The binder covers a surface of the target made of a helical stretch, short strands and the loops around them, where hydrophobic side chains lie among exposed backbone groups. The target is a putative surface protein with fasciclin (FAS1) repeats from Antricoccus suffuscus, possibly a single domain of it.

Target sequence: MGDLMLSEAVAKFPGTTKFSAYLKLNTSLRASLDKAGKYAIFIPDDAAFAKLTPEQLATLDSDATLRDSMLTYMITAVPVDPASLKDAQQVPTVNGTSSPLTLTKSDTGLRLNAAATVVCGAITTARATIYLTDTVLFPPA

Starting design, a helical minibinder of 78 residues: SRLERELEPFYQGVSPEVARLLREFGRLLQQYLAQFPDFGEETLETTIELFSVHMPSDRDKRILRRAGEVIYRHRLAR

Computed backbone of the complex, before any changes:
């Protein structure tokens, strides 16, 4: 995985089929993720997407604004170091909202917004550090 | 402030929506530079590249890059 770009890596990961499909729909973001320097990305796995209602999934499939908002909320250019986390850490995202992701360390692992849990990671690719999560997150209103 | 005066020309050359995005980017970048002392040129380049997906044209992406570089340089000068 270490010499793959993100788009190549997610196409090969078991359990990232929904995320990979959604990323393919945004050619510009996919291209930028392959050109950017180092970043972290929090990818909901297919089980996380399966927790959404059929209506929520249909909306993600049809509403590019919501879909792209979800995708860009999961990406940060600043360093994420779970091992050195003492308290909650707020990291900015490329969504462009004022709402950061809040990272906390818990008994069950690294959590995002006290709602999603990292279930796998870090997975290192050429430019991305990938963390798989158990819950789809959306930026606050 | 000196930074606000340096950034103003960028807002004048773009649509109102792009100006809004540039102001949001500038606010976020200044916040990140204050919070992360290890925020260097590689992180800046990544932030610019990824935020540029919100820009509607190649010209607007170049303006975003120039604004980001001005903000970064301003931090180095303090």
């Amino acid at each position: 995985m270490g010499d793959l770009m993100l788009s190549e890596a997610v196409a090969k990961f078991p359990g990232t089929t929904k995320f990979s499909a959604y990323l393919k729909l945004n050619t510009s973001l996919r291209a930028s993720l392959d050109k950017a320097g180092k970043y972290a990305i929090f990818i909901p796995d297919d089980a996380a997407f399966a927790k959404l209602t059929p209506e929520q999934l249909a909306t993600l499939d049809s509403d590019a604004t919501l879909r792209d908002s979800m995708l860009t909320y999961m990406i940060t250019a600043v360093p994420v170091d779970p091992a050195s986390l003492k308290d909650a850490q707020q990291v900015p995202t490329v969504n462009g909202t004022s709402s950061p992701l809040t990272l906390t360390k818990s008994d069950t692992g690294l959590r995002l917004n006290a709602a999603a849990t990292v279930v796998c990671g870090a997975i290192t690719t050429a430019r991305a550090t990938i963390y798989l999560t158990d819950t789809v997150l959306f930026p606050p209103a | 402030s000196r930074l606000e005066r340096e950034l103003e020309p960028f807002y004048q050359g773009v649509s109102p929506e792009v100006a809004r995005l540039l102001r949001e980017f500038g606010r976020l970048l200044q916040q990140y530079l204050a919070q992360f002392p290890d925020f260097g040129e590689e992180t800046l380049e990544t932030t610019i590249e990824l935020f540029s997906v919100h820009m509607p044209s190649d010209r607007d992406k170049r303006i975003l890059r120039r604004a980001g570089e001005v903000i970064y340089r301003h931090r180095l000068a303090r």

All structures and effects on binding described here were calculated, not measured. Each step mutated the reference, meaning the best design up to that point, and was compared with it.

## Step 1: Ser52Met

Ser52, in the binder's third helix, had no stable contact with the target. Methionine left predicted binding unchanged. It found no lasting partner either, and the starting design remained the reference.

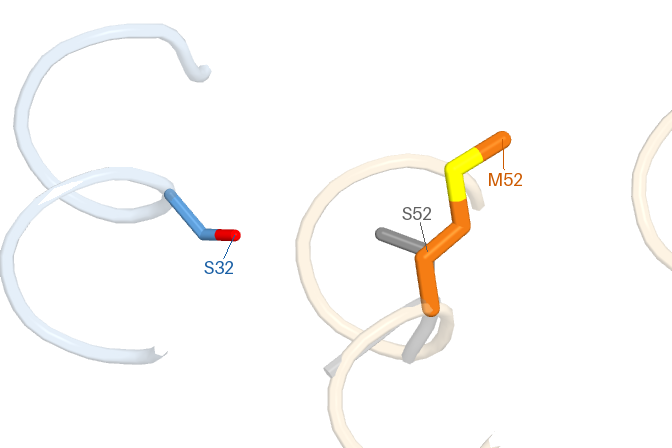
Ser52Met near target Ser32, with the old side chain gray, the new one orange and target residues blue. Here and below, any dashes link polar atoms that lie close in one sampled model; some don't hold up in repeat predictions, and the text doesn't count them.

## Step 2: Leu28Tyr

Binder Leu28, in the second helix, only grazed target Thr97. The calculation was indifferent to tyrosine. The ring brushed target Pro92 and the Gly96 to Ser99 loop, probably too lightly to matter.

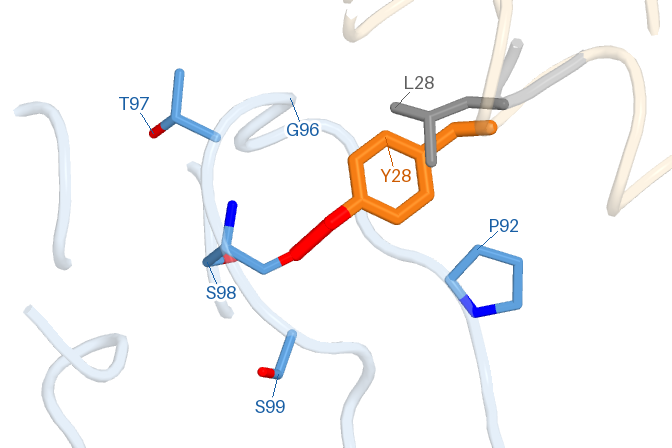
Leu28Tyr with target Pro92 and Gly96 to Ser99.

## Step 3: Val53Thr

Val53, in the binder's third helix, rested against target Leu29. With threonine, the modelled interface was about as good as before. The Leu29 contact survived, suggesting that a similar branched shape sufficed despite the added hydroxyl.

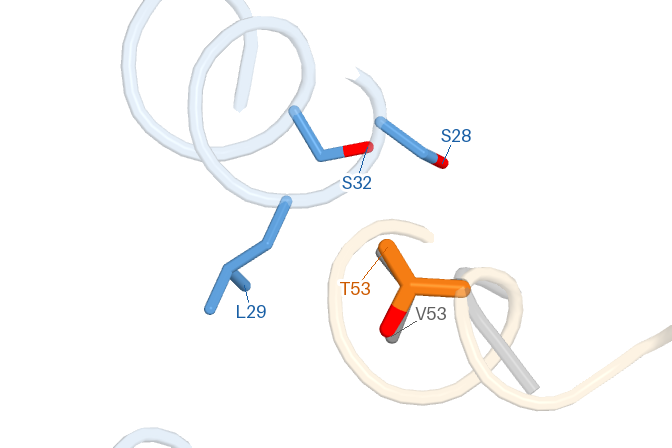
Val53Thr with target Ser28, Leu29 and Ser32.

## Step 4: Leu28His

Histidine was next to replace binder Leu28 and its glancing contact with target Thr97. Predicted binding was unchanged. Histidine hydrogen-bonded to the backbone of target Gly96, but such a bond may only repay the cost of displacing water.

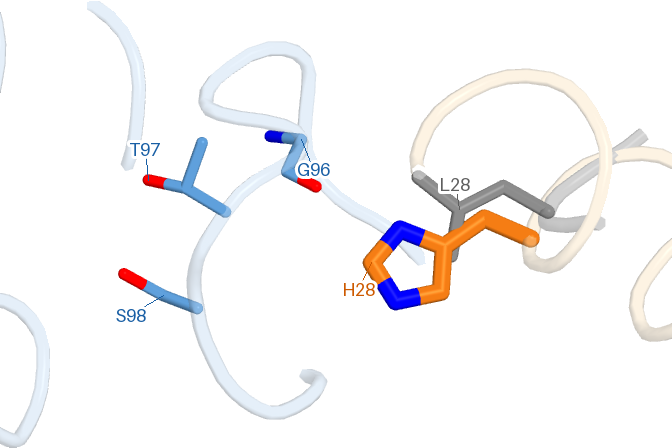
Leu28His with target Gly96, Thr97 and Ser98.

## Step 5: Leu50Trp

Leu50, in the binder's third helix, nestled among target Ser32, Leu33, Ala36, Tyr39 and Val94. Tryptophan was strongly disfavored by the calculation. The binder could no longer be placed reliably, plausibly because the indole was too large for this mostly hydrophobic pocket.

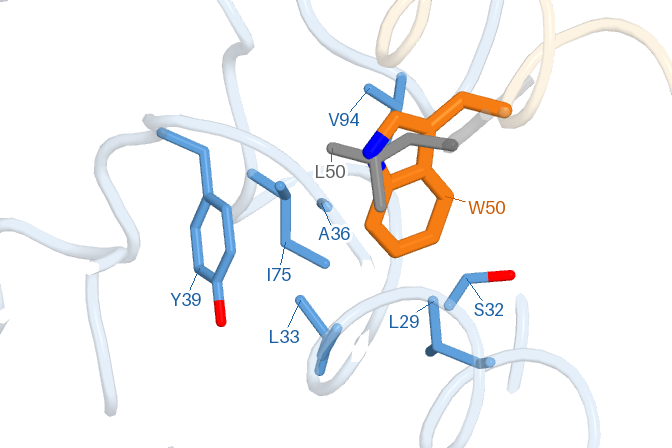
Leu50Trp with target residues including Leu33, Ala36, Tyr39 and Val94.

## Step 6: Glu42Val

Glu42, in the binder's third helix, lay in slight contact with target Lys38. Valine made no appreciable difference to predicted binding. It skimmed the same lysine, while binder Thr46 stopped packing against target Gly37. The negative charge apparently contributed little.

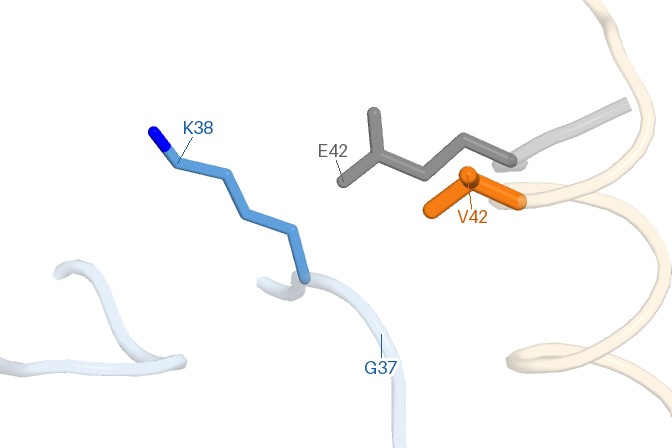
Glu42Val with target Gly37 and Lys38.

## Step 7: Glu42Pro

The same glutamate, at the fringe of target Lys38, became proline. This too was neutral in the calculation. Proline had no persistent contact. Binder Leu28 gained packing with target Ser98, while binder Phe39, Thr46 and His54 lost theirs with target Val78, Gly37 and Asn95, respectively.

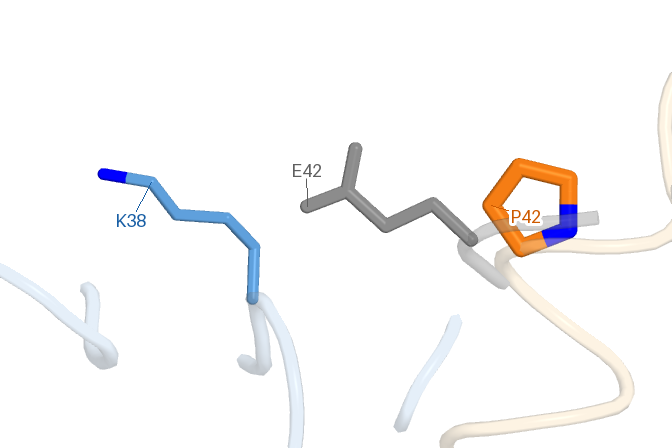
Glu42Pro beside target Lys38.

## Step 8: Phe36Tyr

Phe36, in the loop between the binder's second and third helices, leaned on target Val78. Predicted binding held level with tyrosine. The ring kept Val78, reached target Pro92 and hydrogen-bonded to the backbone of target Gln90, while binder Tyr32 bonded to the backbone of target Thr93. These additions brought no evident advantage.

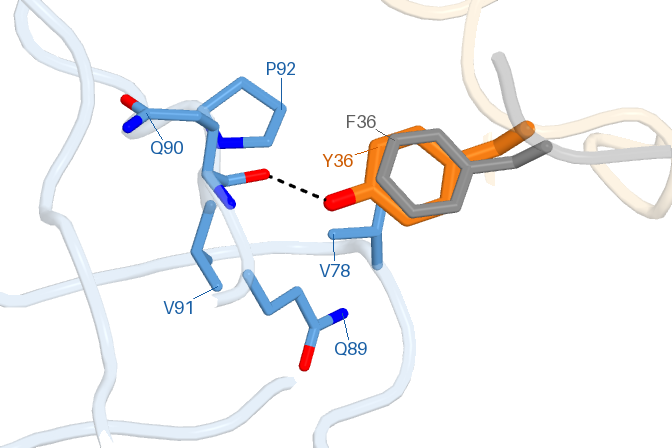
Phe36Tyr with target Val78 and Gln89 to Pro92.

## Step 9: Thr46Leu

Thr46, in the binder's third helix, hydrogen-bonded to the backbone of target Gly37 and packed against that glycine and Ala77. With leucine, the modelled interface deteriorated sharply. No dependable binding geometry emerged. Leucine both removes the hydroxyl and adds bulk close to the target backbone, and either could be responsible.

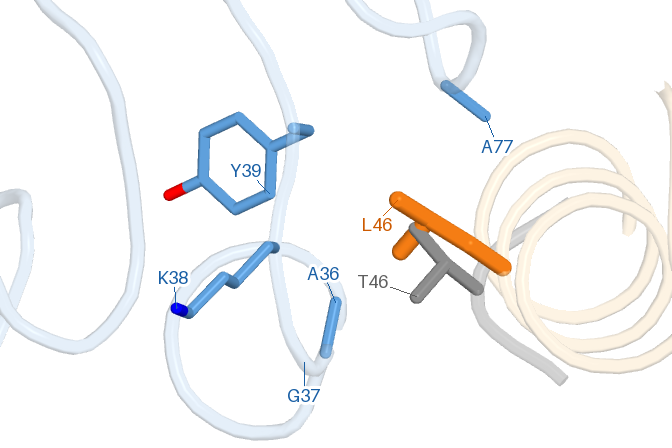
Thr46Leu with target Ala36 to Tyr39 and Ala77.

## Step 10: Leu50Lys

Lysine replaced binder Leu50 in the pocket lined by target Leu33, Ala36, Tyr39 and Val94. Predicted binding was greatly reduced. The binder's position became uncertain, as might be expected from burying a charge among nonpolar side chains.

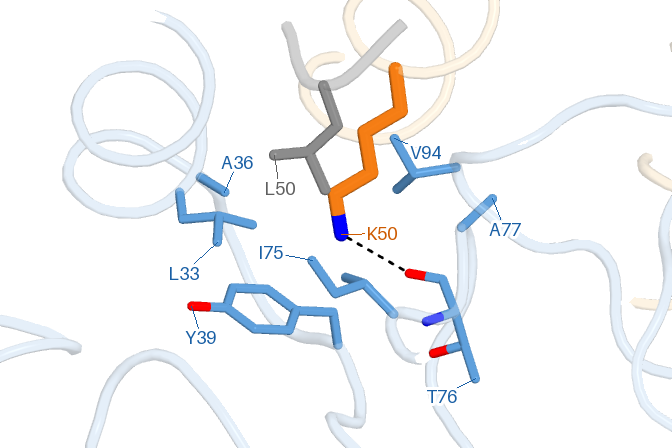
Leu50Lys with target residues including Leu33, Tyr39, Ile75 and Val94.

## Step 11: Leu50Val

Binder Leu50, in that same pocket, was shortened to valine. The calculation disfavored this, though less severely than tryptophan or lysine. Again there was no reliable placement. Valine is hydrophobic but probably too short to fill the space, so both size and chemistry seemed to matter.

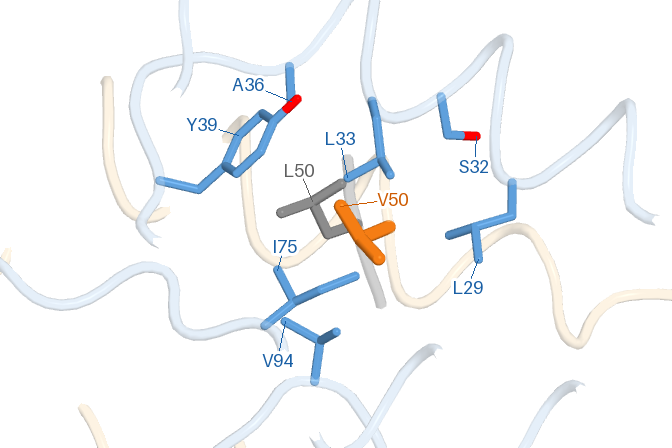
Leu50Val with target residues including Leu33, Ala36, Tyr39 and Val94.

## Step 12: Leu33Met

Binder Leu33, in the second helix, made no sustained contact with the target. Methionine greatly improved predicted binding, and this design became the reference.

Met33 did not engage the target either, but its neighbors changed. Binder Gln31 now packed against target Pro92, and binder Tyr32 packed against target Ala77 and hydrogen-bonded to its backbone. Binder Phe39 lost contact with target Val78. The effect was presumably indirect, perhaps through altered packing within the binder that reseated the second helix.

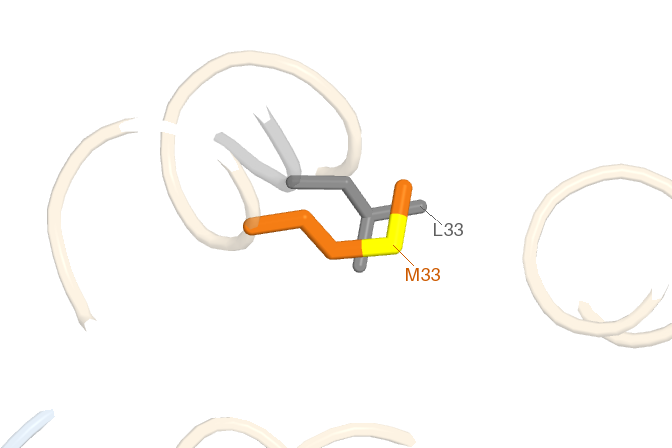
Leu33Met, with no target residue close enough to be drawn.

## Step 13: Phe36Leu

In the Met33 reference, binder Phe36 still lay against target Val78. Leucine left predicted binding unchanged and was not retained. It touched target Val78 and Pro79, while binder Thr46 lost its packing with target Ala77. Together with the tyrosine result, this suggested that position 36 did not need a particular ring, or any ring.

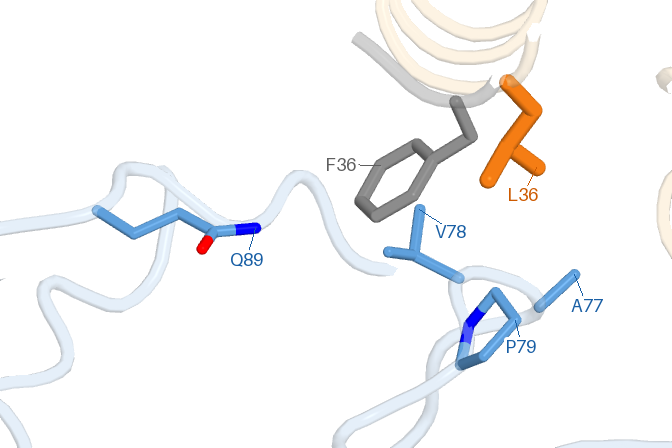
Phe36Leu with target Ala77, Val78, Pro79 and Gln89.

## Step 14: Phe51Ser

Phe51, in the binder's third helix, covered target Val94 and Gly96 in the reference. The modelled interface deteriorated badly with serine. The small polar side chain held no stable contact. Glycine leaves its backbone open to a flat ring, and losing that cover and the valine contact was the likely cost.

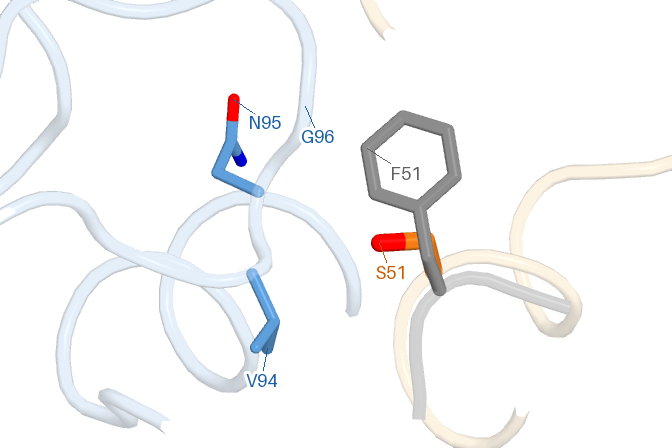
Phe51Ser with target Val94, Asn95 and Gly96.

## Step 15: Val53Leu

Binder Val53, which contacted target Leu29, was lengthened to leucine. Predicted binding was much reduced. Leucine reached target Ser28 and Ser32 as well as Leu29, but binder His54 lost its packing with target Thr72. Since threonine had been tolerated, the extra length may have propped the helix away from the surface.

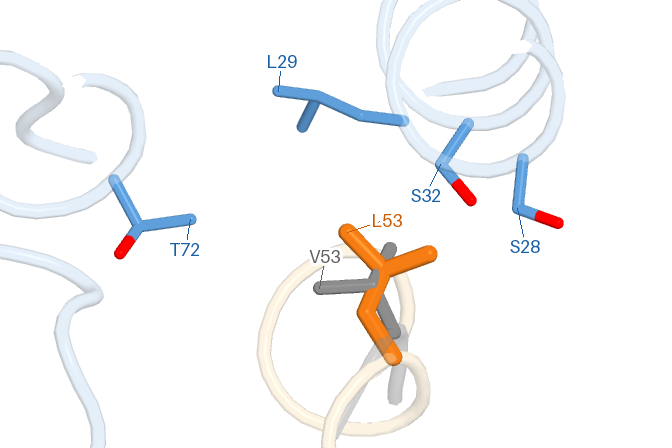
Val53Leu with target Ser28, Leu29, Ser32 and Thr72.

## Step 16: Thr47Ser

Thr47, in the binder's third helix, made only marginal contact with target Ala77. Serine was favored by the calculation and joined Met33 in the reference. Its own contact stayed marginal, but binder Gln35 gained a hydrogen bond to target Gln89, and binder Phe36 gained packing with target Val91. Removing a methyl group may have let the binder settle differently, although the local contacts did not explain the gain.

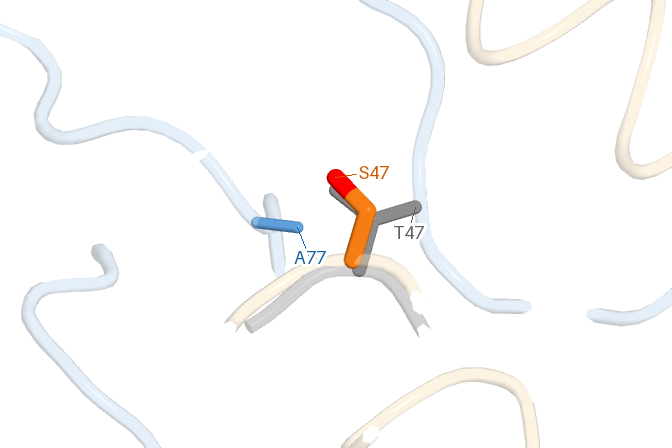
Thr47Ser beside target Ala77.

## Step 17: Tyr32Leu

Tyr32, in the binder's second helix, packed against target Ala77, Val78 and Pro92 and hydrogen-bonded to the backbones of Ala77 and Pro92. Leucine improved predicted binding and was carried forward. It kept the Val78 and Pro92 packing while giving up Ala77 and the hydrogen bonds. A compact aliphatic side chain may fit between valine and proline better, with no hydroxyl to strip of water.

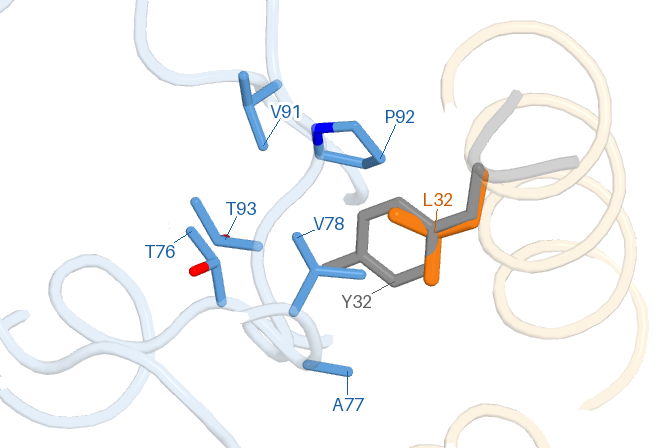
Tyr32Leu with target Thr76 to Val78 and Val91 to Thr93.

## What this target wants from a binder

The best design carried Tyr32Leu/Leu33Met/Thr47Ser. Its predicted binding was greatly improved over the start, and its interface was modelled with confidence.

Final sequence: SRLERELEPFYQGVSPEVARLLREFGRLLQQLMAQFPDFGEETLETSIELFSVHMPSDRDKRILRRAGEVIYRHRLAR

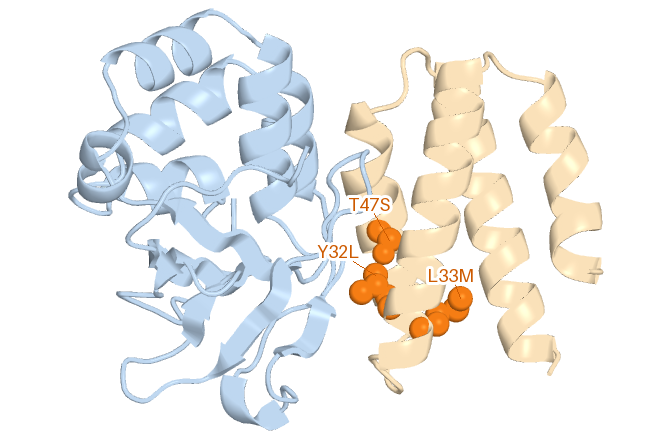
The final complex, with the target pale blue, the binder pale orange and the mutated side chains as orange spheres.

The predictions favored preserving the core of the binder's third helix. That meant leucine at position 50 for the pocket around target Leu33, Tyr39 and Val94, and a large hydrophobic side chain such as Phe51 over target Val94 and Gly96. It also meant threonine at 46 against the backbone of target Gly37, and a small branched residue, valine or threonine, at 53 beside target Leu29. The calculation penalized a bulkier, shorter or charged residue at 50, serine at 51, and leucine at 46 or 53.

Around that core, it favored leucine over tyrosine at binder position 32, against target Val78 and Pro92, along with methionine at 33 and serine at 47, both apparently acting indirectly. Binder position 36 accepted phenylalanine, tyrosine or leucine against target Val78, and positions 28, 42 and 52 tolerated the replacements tried.

Other contacts in the final model were never tested by mutation. Binder Glu49 formed a salt bridge with target Lys35 and hydrogen bonds with target Ser32, and binder His54 bonded to the backbone of target Val94 and Gly96. Binder Arg20, Glu24 and Gln35 bonded to target Gly96, Ser98 and Gln89, respectively.

Overall, the predictions favored closely fitting side chains and small adjustments near the interface, while extra hydrogen bonds or wider reach did not in themselves help.